# Side-chain swaps on a nanobody against holo-[acyl-carrier-protein] synthase

The target is holo-[acyl-carrier-protein] synthase from Betaproteobacteria.

Target sequence: MIYGVGTDIIQIARVQGVMERTNGRFAEKVLGPDELAKYHARKARSEKRGLAFLSTRFAAKEAFSKAIGLGMRWPMTWRAMELMNLPSGEPTPICHGELAAWLAERGLSVRVSVSDEHDFAVAFAIAERAGGAASQPTAL

Starting nanobody, numbered sequentially along the chain: EVQLVESGGGQVETGGSLRLSCQASGSVDSVQQMAWFRQRPGKEREFVATIYIAFNHPTYGSSVKGRFTISRDNAKSTVYLQMNSLKPEDTAVYYCYALGRGSQSWGQGTQVTVSS

Folding the sequences together gives this model.
């Protein structure tokens, strides 16, 4: 059952502007540790690749936050979700701490798709409430 | 559909250790995440730990962080919960949980009792 949907689009130039104004610290505020490592690897190949990666993850976290119905309110924070890739290339959200607990308690799973083209990054997220035996081990 | 069987529960003294196992069978390739929950006497079921299968990435509840370790043996389709430095408040029924795309499964639970 679809629980919620979210989308976000961002101009990459706006992300670049924030990075310049924050002397690069914006990436550390938005990205979790594993994402930050990938960001630095991408940036080492080119500044453009690093910026595109950061922009897709920023949009992904916004879209994700909307799909779960919280926005950026606790337990949803920028670093509480990391968008990682399966070997297939499929992006998959990895959630930490109280956000992971909050989602698991509700049987929620979220799919995220990201894309960047020229000047924009876009993300789309669908949160699903899982079916199956969730309704039961304990009826009294 | 995925079936989950927990084992390894029992009685142990405060400060002791136990290792829980959860073996998954059936459509195990569909499982993206496995977790442990527990239900303490008179309390609601609470999150203990989870592991994301594709990334072998563990996450813990605050009350168990640093004392419990979740791990996985892919060849055996089994997830473990190593519980160290056990306290009486860890006394609960521990449930294994599996989440796949659009479906979830719960085990029947295994009792852990920590005596003082």
């Amino acid at each position: 059952m679809i629980y919620g949907v979210g989308t976000d689009i961002i101009q990459i130039a706006r992300v670049q502007g924030v990075m310049e104004r924050t002397n690069g610290r914006f990436a550390e505020k938005v990205l979790g540790p594993d994402e930050l490592a990938k960001y630095h690897a991408r940036k080492a190949r080119s500044e453009k690749r690093g910026l595109a990666f950061l922009s897709t993850r920023f949009a992904a976290k916004e879209a994700f936050s909307k799909a779960i119905g919280l926005g950026m309110r606790w337990p949803m924070t920028w670093r509480a979700m990391e968008l990682m890739n399966l070997p297939s290339g499929e992006p998959t959200p990895i959630c930490h701490g109280e956000l992971a607990a909050w989602l698991a308690e509700r049987g929620l799973s979220v799919r995220v798709s990201v894309s960047d083209e020229h000047d924009f990054a876009v993300a789309f997220a669908i949160a699903e409430r899982a079916g199956g035996a969730a309704s039961q081990p304990t009826a009294l | 559909e995925v079936q989950l069987v927990e084992s390894g529960g029992g009685q142990v003294e405060t400060g002791g250790s136990l290792r829980l196992s959860c073996q998954a069978s059936g459509s195990v390739d569909s499982v993206q995440q496995m977790a442990w929950f527990r239900q303490r006497p008179g309390k609601e079921r609470e999150f203990v730990a989870t592991i994301y299968i594709a990334f072998n990435h563990p996450t813990y509840g605050s009350s168990v962080k640093g004392r419990f370790t979740i791990s996985r043996d892919n060849a055996k389709s089994t997830v473990y919960l190593q519980m160290n430095s056990l306290k009486p408040e860890d006394t609960a029924v521990y449930y294994c949980y599996a989440l796949g795309r659009g479906s979830q499964s719960w085990g029947q639970g295994t009792q852990v009792t920590v005596s003082s």

All structures and outcomes here are predictions from a structural model, plausible but untested by experiment.

## CDR3 and CDR2 contacts

Would you expect Gln104Tyr to help this binder engage the target? In the starting design, the current lead, Gln104 of CDR3 rests against target Ala130 and shares a backbone hydrogen bond with target Gly131.

No, it is predicted to hinder engagement. Tyrosine touches target Gly107, Ala130 and Gly132, but the bond to Gly131 disappears, as do a few contacts elsewhere. The bulky ring may pull the two backbones out of register.

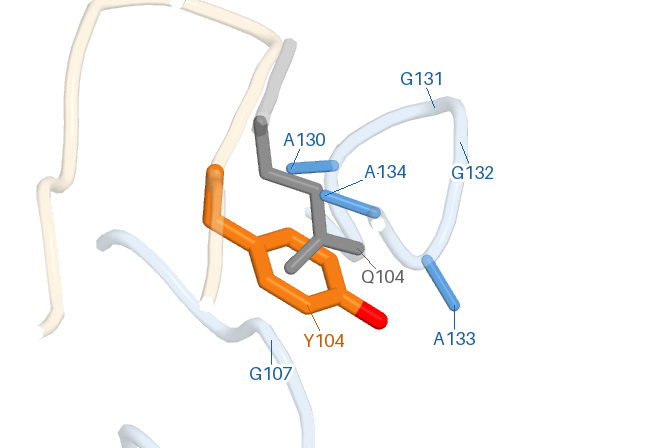
Gln104Tyr beside target Gly107 and Ala130 through Ala134, with the old side chain gray, the new one orange and target residues blue. Throughout, dashed lines are the polar contacts of just the one model drawn; the discussion ignores those that don't recur across predictions.

Would Tyr52Leu/Tyr97Pro/Gly102Arg/Ser103Asn strengthen the binder's grip? Tyr52, in CDR2, lies against target Ile94 and hydrogen-bonds to the Cys95 backbone. In CDR3, Gly102 pairs with the backbone of target Gly131, Tyr97 grazes target Ala104 and Gly107, and Ser103 grazes target Ala130 and Gly131.

No, the predicted grip is much weaker, and the model cannot place this candidate reliably. Losing the ring at 52 or forcing proline into the base of CDR3 could each be costly, but the swaps cannot be judged separately.

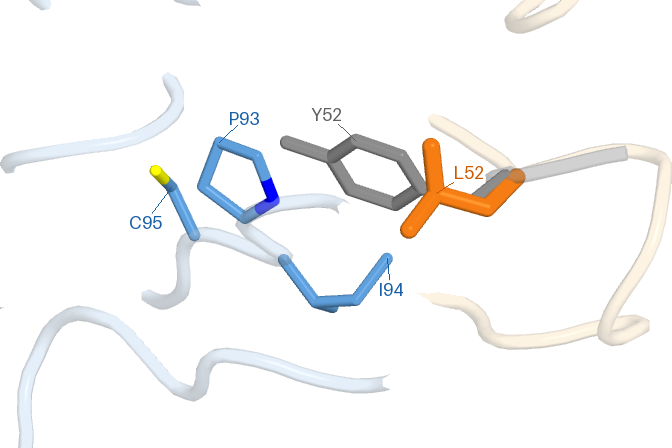
Tyr52Leu near target Pro93, Ile94 and Cys95, with the candidate overlaid on the earlier pose.

What is the effect on binding of Tyr52Asp alone, which replaces the binder's ring against target Ile94 and its bond to Cys95?

It is strongly unfavourable in the model. Aspartate only brushes Ile94, and the hydrogen bond is gone. A short, charged side chain is probably a poor cover for this hydrophobic part of the target's strand.

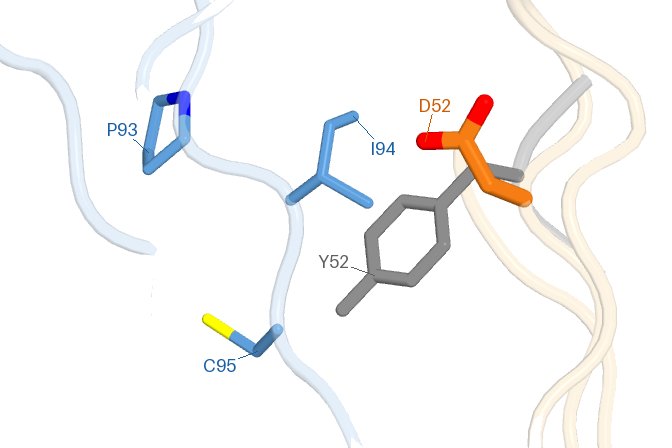
Tyr52Asp beside target Pro93, Ile94 and Cys95.

Is Gly102Asp a gain or a loss for binding? The binder's glycine meets target Gly131 through a backbone hydrogen bond.

It is a predicted loss. The bond survives and binder Trp106 even picks up target Pro137, so the contacts do not explain the result. One possibility is that the new negative charge sits uncomfortably near target Glu128.

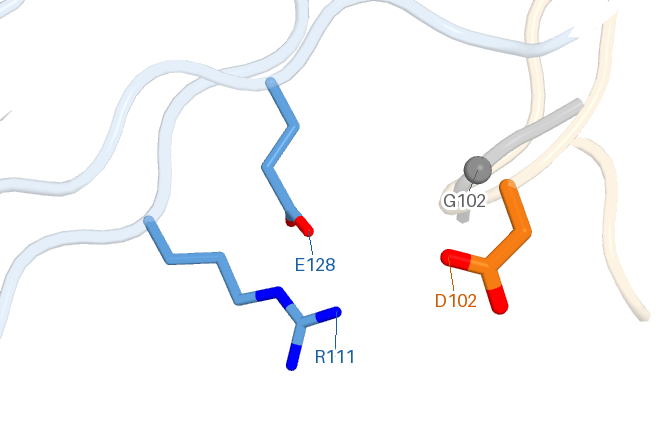
Gly102Asp with target Arg111 and Glu128.

How would Tyr52Ser change engagement? Here a small, neutral side chain replaces the tyrosine that touches target Ile94 and bonds to Cys95.

It is expected to weaken engagement. Serine still touches Ile94, but the binder shifts: its Gln33 takes over the bond to Cys95, and its framework residues Phe37 and Phe47 change partners. The ring seems to help seat the whole binder. The starting design remains the current lead.

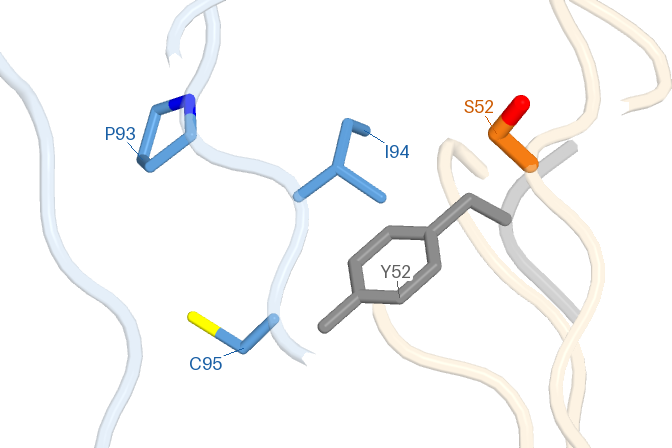
Tyr52Ser beside target Pro93, Ile94 and Cys95.

## Across the target's strands

Is Phe55Ser/His57Ser/Arg101Gly/Gly102Ala a good or bad idea for binding? In CDR2, Phe55 covers target Met84, Asn85, Leu86, Thr92 and Ile94, while His57 touches Ile94 and hydrogen-bonds to His96. In CDR3, Arg101 forms a salt bridge with target Glu90 but presses against the like-charged Arg111, and Gly102 bonds to target Gly131.

It is a good idea: predicted affinity rises, and this candidate becomes the current lead. Ser55 touches only Ile94, Ser57 keeps a bond to His96, and Ala102 skims target residues 128 to 131. The Gly101 backbone now bonds to target Ser109, and binder Gln32 to the target's Val110 backbone, while Tyr52 loses its bond to Cys95. Relief of charge repulsion may contribute, though this candidate cannot assign credit to any one swap.

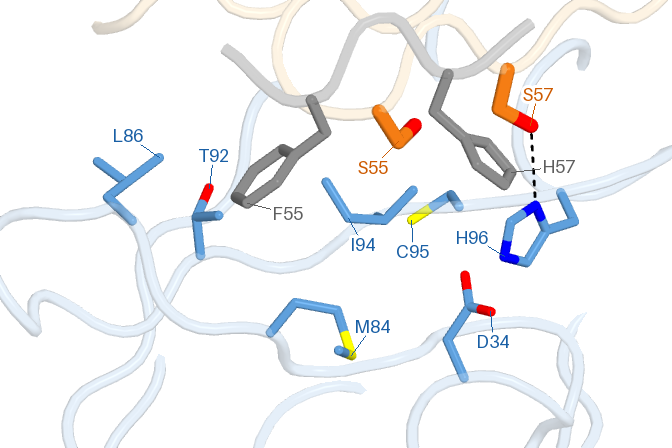
Phe55Ser and His57Ser near target Met84, Leu86, Thr92, Ile94 and His96.

Should Thr59Ala help the binder engage? In the current lead, Thr59 of CDR2 nestles against target Gly97 and hydrogen-bonds to its backbone.

No, it should hinder engagement severely, according to the model. The binder adopts a different pose, with Ala59 only faintly touching target Leu86 and Ile94. Alanine has no hydroxyl, which suggests that threonine's bond helps fix the binder's orientation.

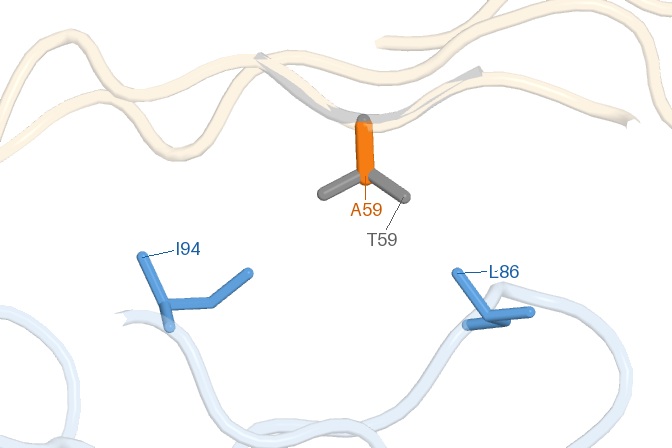
Thr59Ala near target Leu86 and Ile94, with the earlier binder overlaid on the new pose.

Would Gly101Ser tighten the grip? The binder's Gly101 hydrogen-bonds through its backbone to target Ser109.

No, the modelled grip weakens sharply. Serine makes only glancing contact with target Ser109, Arg111, Glu128 and Ala130. The bond to Ser109 is lost, along with the one from binder Gln32 to target Val110, and regaining the Tyr52 bond to target Cys95 does not compensate. This close approach probably needs glycine's small size or backbone freedom.

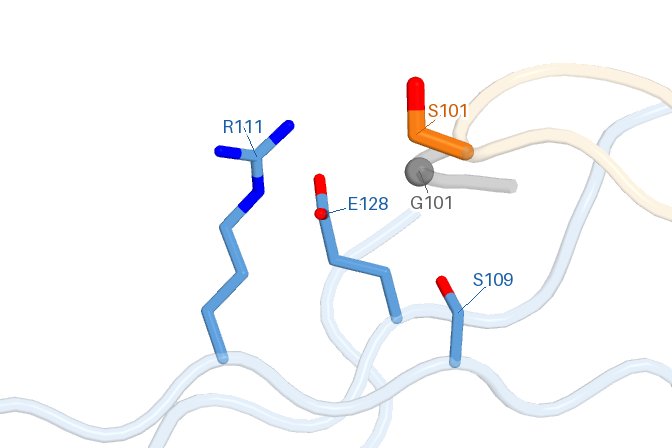
Gly101Ser with target Ser109, Arg111 and Glu128.

## CDR2 and the stretch from strand to helix

How would you characterise the effect of Tyr52Lys/Ser57Ala/Thr59Ile/Gln104Asn? Binder Tyr52 now touches target Ile94, Cys95 and Ala100. Ser57 bonds to target His96 and Thr59 to the Gly97 backbone, while Gln104 touches target Ala130 and bonds to the Gly132 backbone.

The prediction is strongly unfavourable, with no dependable bound arrangement. The candidate removes hydrogen-bonding hydroxyls and puts a charge at a hydrophobic contact, so several causes are plausible and none is isolated.

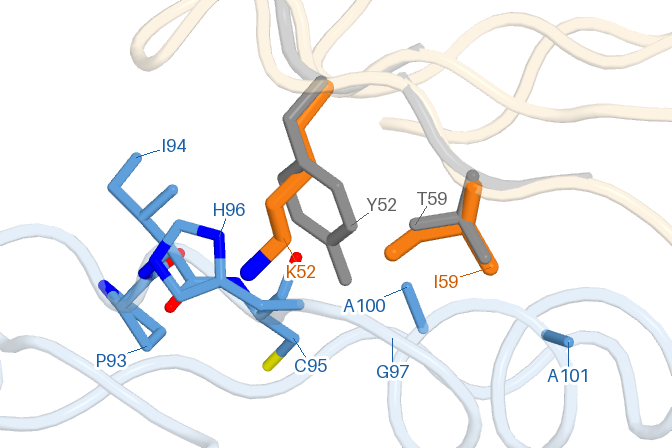
Tyr52Lys and Thr59Ile near target Ile94 through Gly97, Ala100 and Ala101, with the candidate overlaid on the earlier pose.

Would Tyr52Ser be a gain or a loss in the current lead, where the tyrosine touches target Ile94, Cys95 and Ala100 without its original hydrogen bond?

It appears to be a large loss in predicted binding, and the model finds no convincing placement. Since the bond to Cys95 is already absent, the ring's bulk and nonpolar surface are probably what matter.

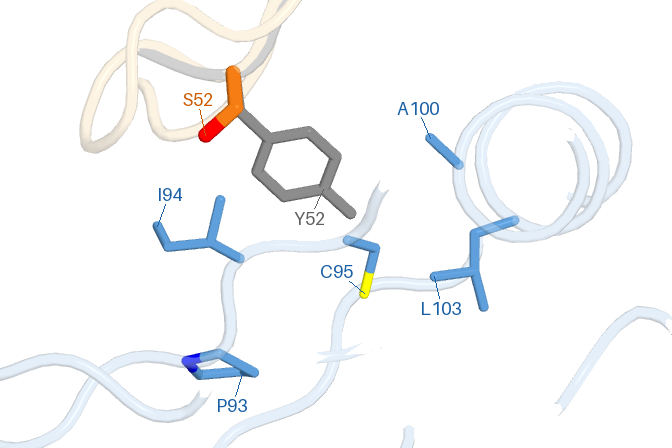
Tyr52Ser near target Ile94, Cys95, Ala100 and Leu103, with the candidate overlaid on the earlier pose.

How would Ser55Phe alter engagement? It restores the binder's original CDR2 residue where serine touches target Ile94.

It strengthens predicted engagement, and the candidate becomes the current lead. Phenylalanine also touches Ile94, and binder Ser57 adds a bond to the target's Cys95 backbone. An aromatic ring likely covers isoleucine better than serine does, so the earlier combined gain may have come despite Phe55Ser.

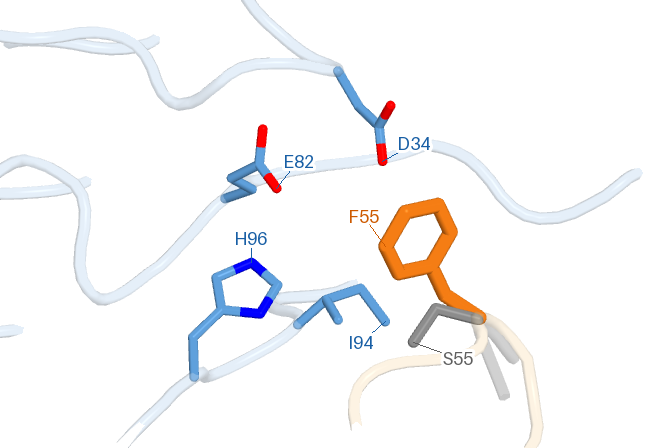
Ser55Phe near target Asp34, Glu82, Ile94 and His96.

What about Ser57Thr: good or bad for binding? The binder's Ser57 hydrogen-bonds to target His96 and the Cys95 backbone.

It looks bad, as computed binding drops. Threonine leans on target Ile94 and makes neither bond. Binder Phe47 and Phe55 gain contacts, but Gln32 and Thr59 lose their bonds to the target. The extra methyl group may turn the hydroxyl away and nudge the binder out of position.

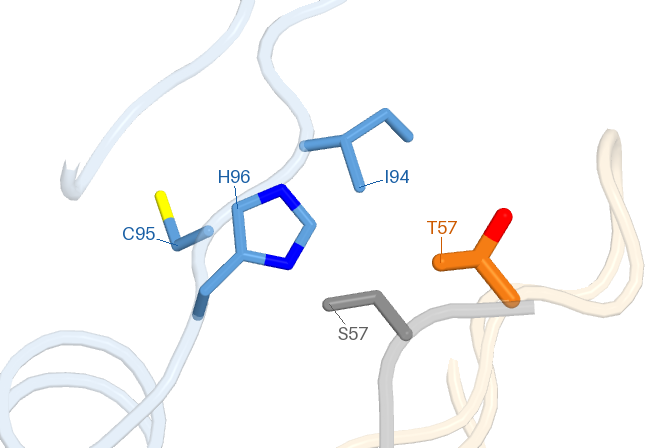
Ser57Thr beside target Ile94, Cys95 and His96.

Would you expect Asn56Gly to help? The binder's Asn56 sits in CDR2 and has no persistent contact with the target.

Yes, it is predicted to help, and this candidate becomes the current lead. Glycine makes no lasting contact either, and binder Ser57 loses its bond to target Cys95, so the contacts offer no explanation. Glycine may simply ease the turn of the loop.

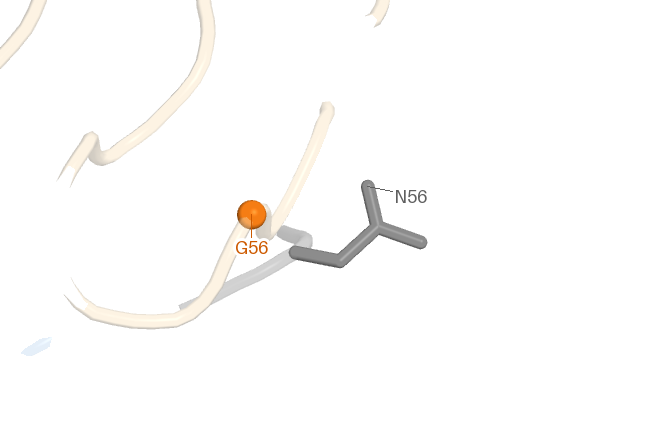
Asn56Gly, with no target residue close enough to draw.

## CDR3 beside the target's Ser109 strand

Would Gly101Arg strengthen the grip? It returns the starting residue to the position where the binder's glycine bonds to target Ser109.

No, the predicted grip is far weaker. Arginine recovers the salt bridge with target Glu90 but again crowds Arg111. The Ser109 bond is gone, as is the bond from binder Ser57 to target His96. Repulsion may play a part, but neutral serine also fares badly here, pointing to a need for glycine itself.

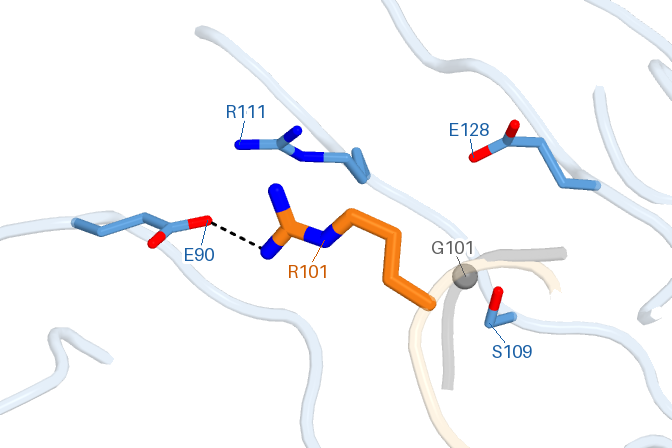
Gly101Arg among target Glu90, Ser109, Arg111 and Glu128.

What effect does Leu99Tyr have on binding? The binder's Leu99, in CDR3, rests against target Gly107.

The modelled effect is strongly unfavourable, and no trustworthy pose emerges. With no new contacts to inspect, a reasonable guess is that the longer, rigid tyrosine does not fit against the target's backbone.

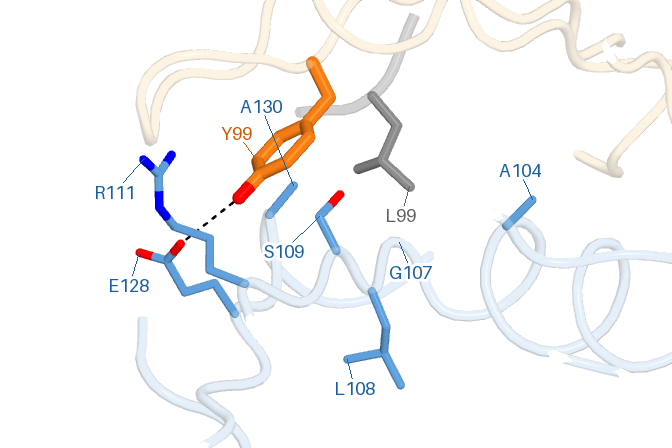
Leu99Tyr near target Ala104, Gly107, Leu108 and Ser109, with the candidate overlaid on the earlier pose.

## The interface as a whole

The best design is the Asn56Gly candidate, which carries Asn56Gly/His57Ser/Arg101Gly/Gly102Ala relative to the start. It is predicted to bind far better than the starting design, and its interface is modelled with confidence.

Its sequence is: EVQLVESGGGQVETGGSLRLSCQASGSVDSVQQMAWFRQRPGKEREFVATIYIAFGSPTYGSSVKGRFTISRDNAKSTVYLQMNSLKPEDTAVYYCYALGGASQSWGQGTQVTVSS

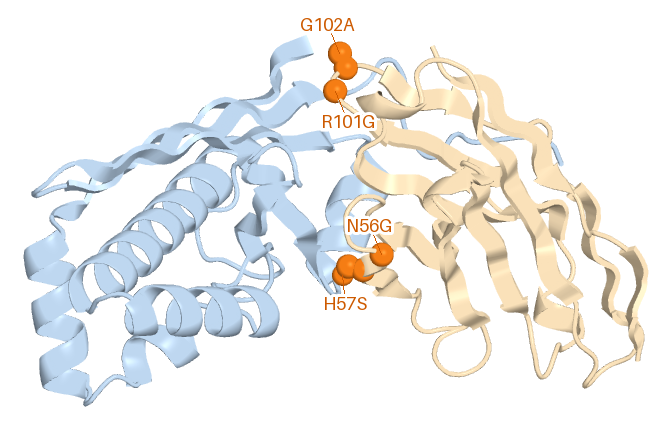
The whole final complex, with the target pale blue, the binder pale orange and the side chains that differ from the start as orange spheres.

Around target Ile94, the predictions favor aromatic cover from binder Tyr52 and Phe55. Beside these, they favor small hydroxyl-bearing residues: Ser57 bonding to target His96, and Thr59 to the Gly97 backbone. Glycine is preferred to asparagine at binder position 56, away from the contact surface. Framework Phe37 and Phe47 lie against the target helix around Ala104, though neither is tested by a swap.

In CDR3, the predictions favor a close backbone approach. Binder Gly101 bonds to target Ser109 and Ala102 to Gly131, while Leu99 meets target Gly107 and Gln104 meets Ala130. From CDR1, Gln32 adds a bond to target Val110.

In the binder, the predictions argue against small or charged residues at 52, serine at 55, threonine at 57, alanine at 59, aspartate at 102 and tyrosine at 99 or 104. They also disfavor adding a side chain at 101, even one that offers a salt bridge.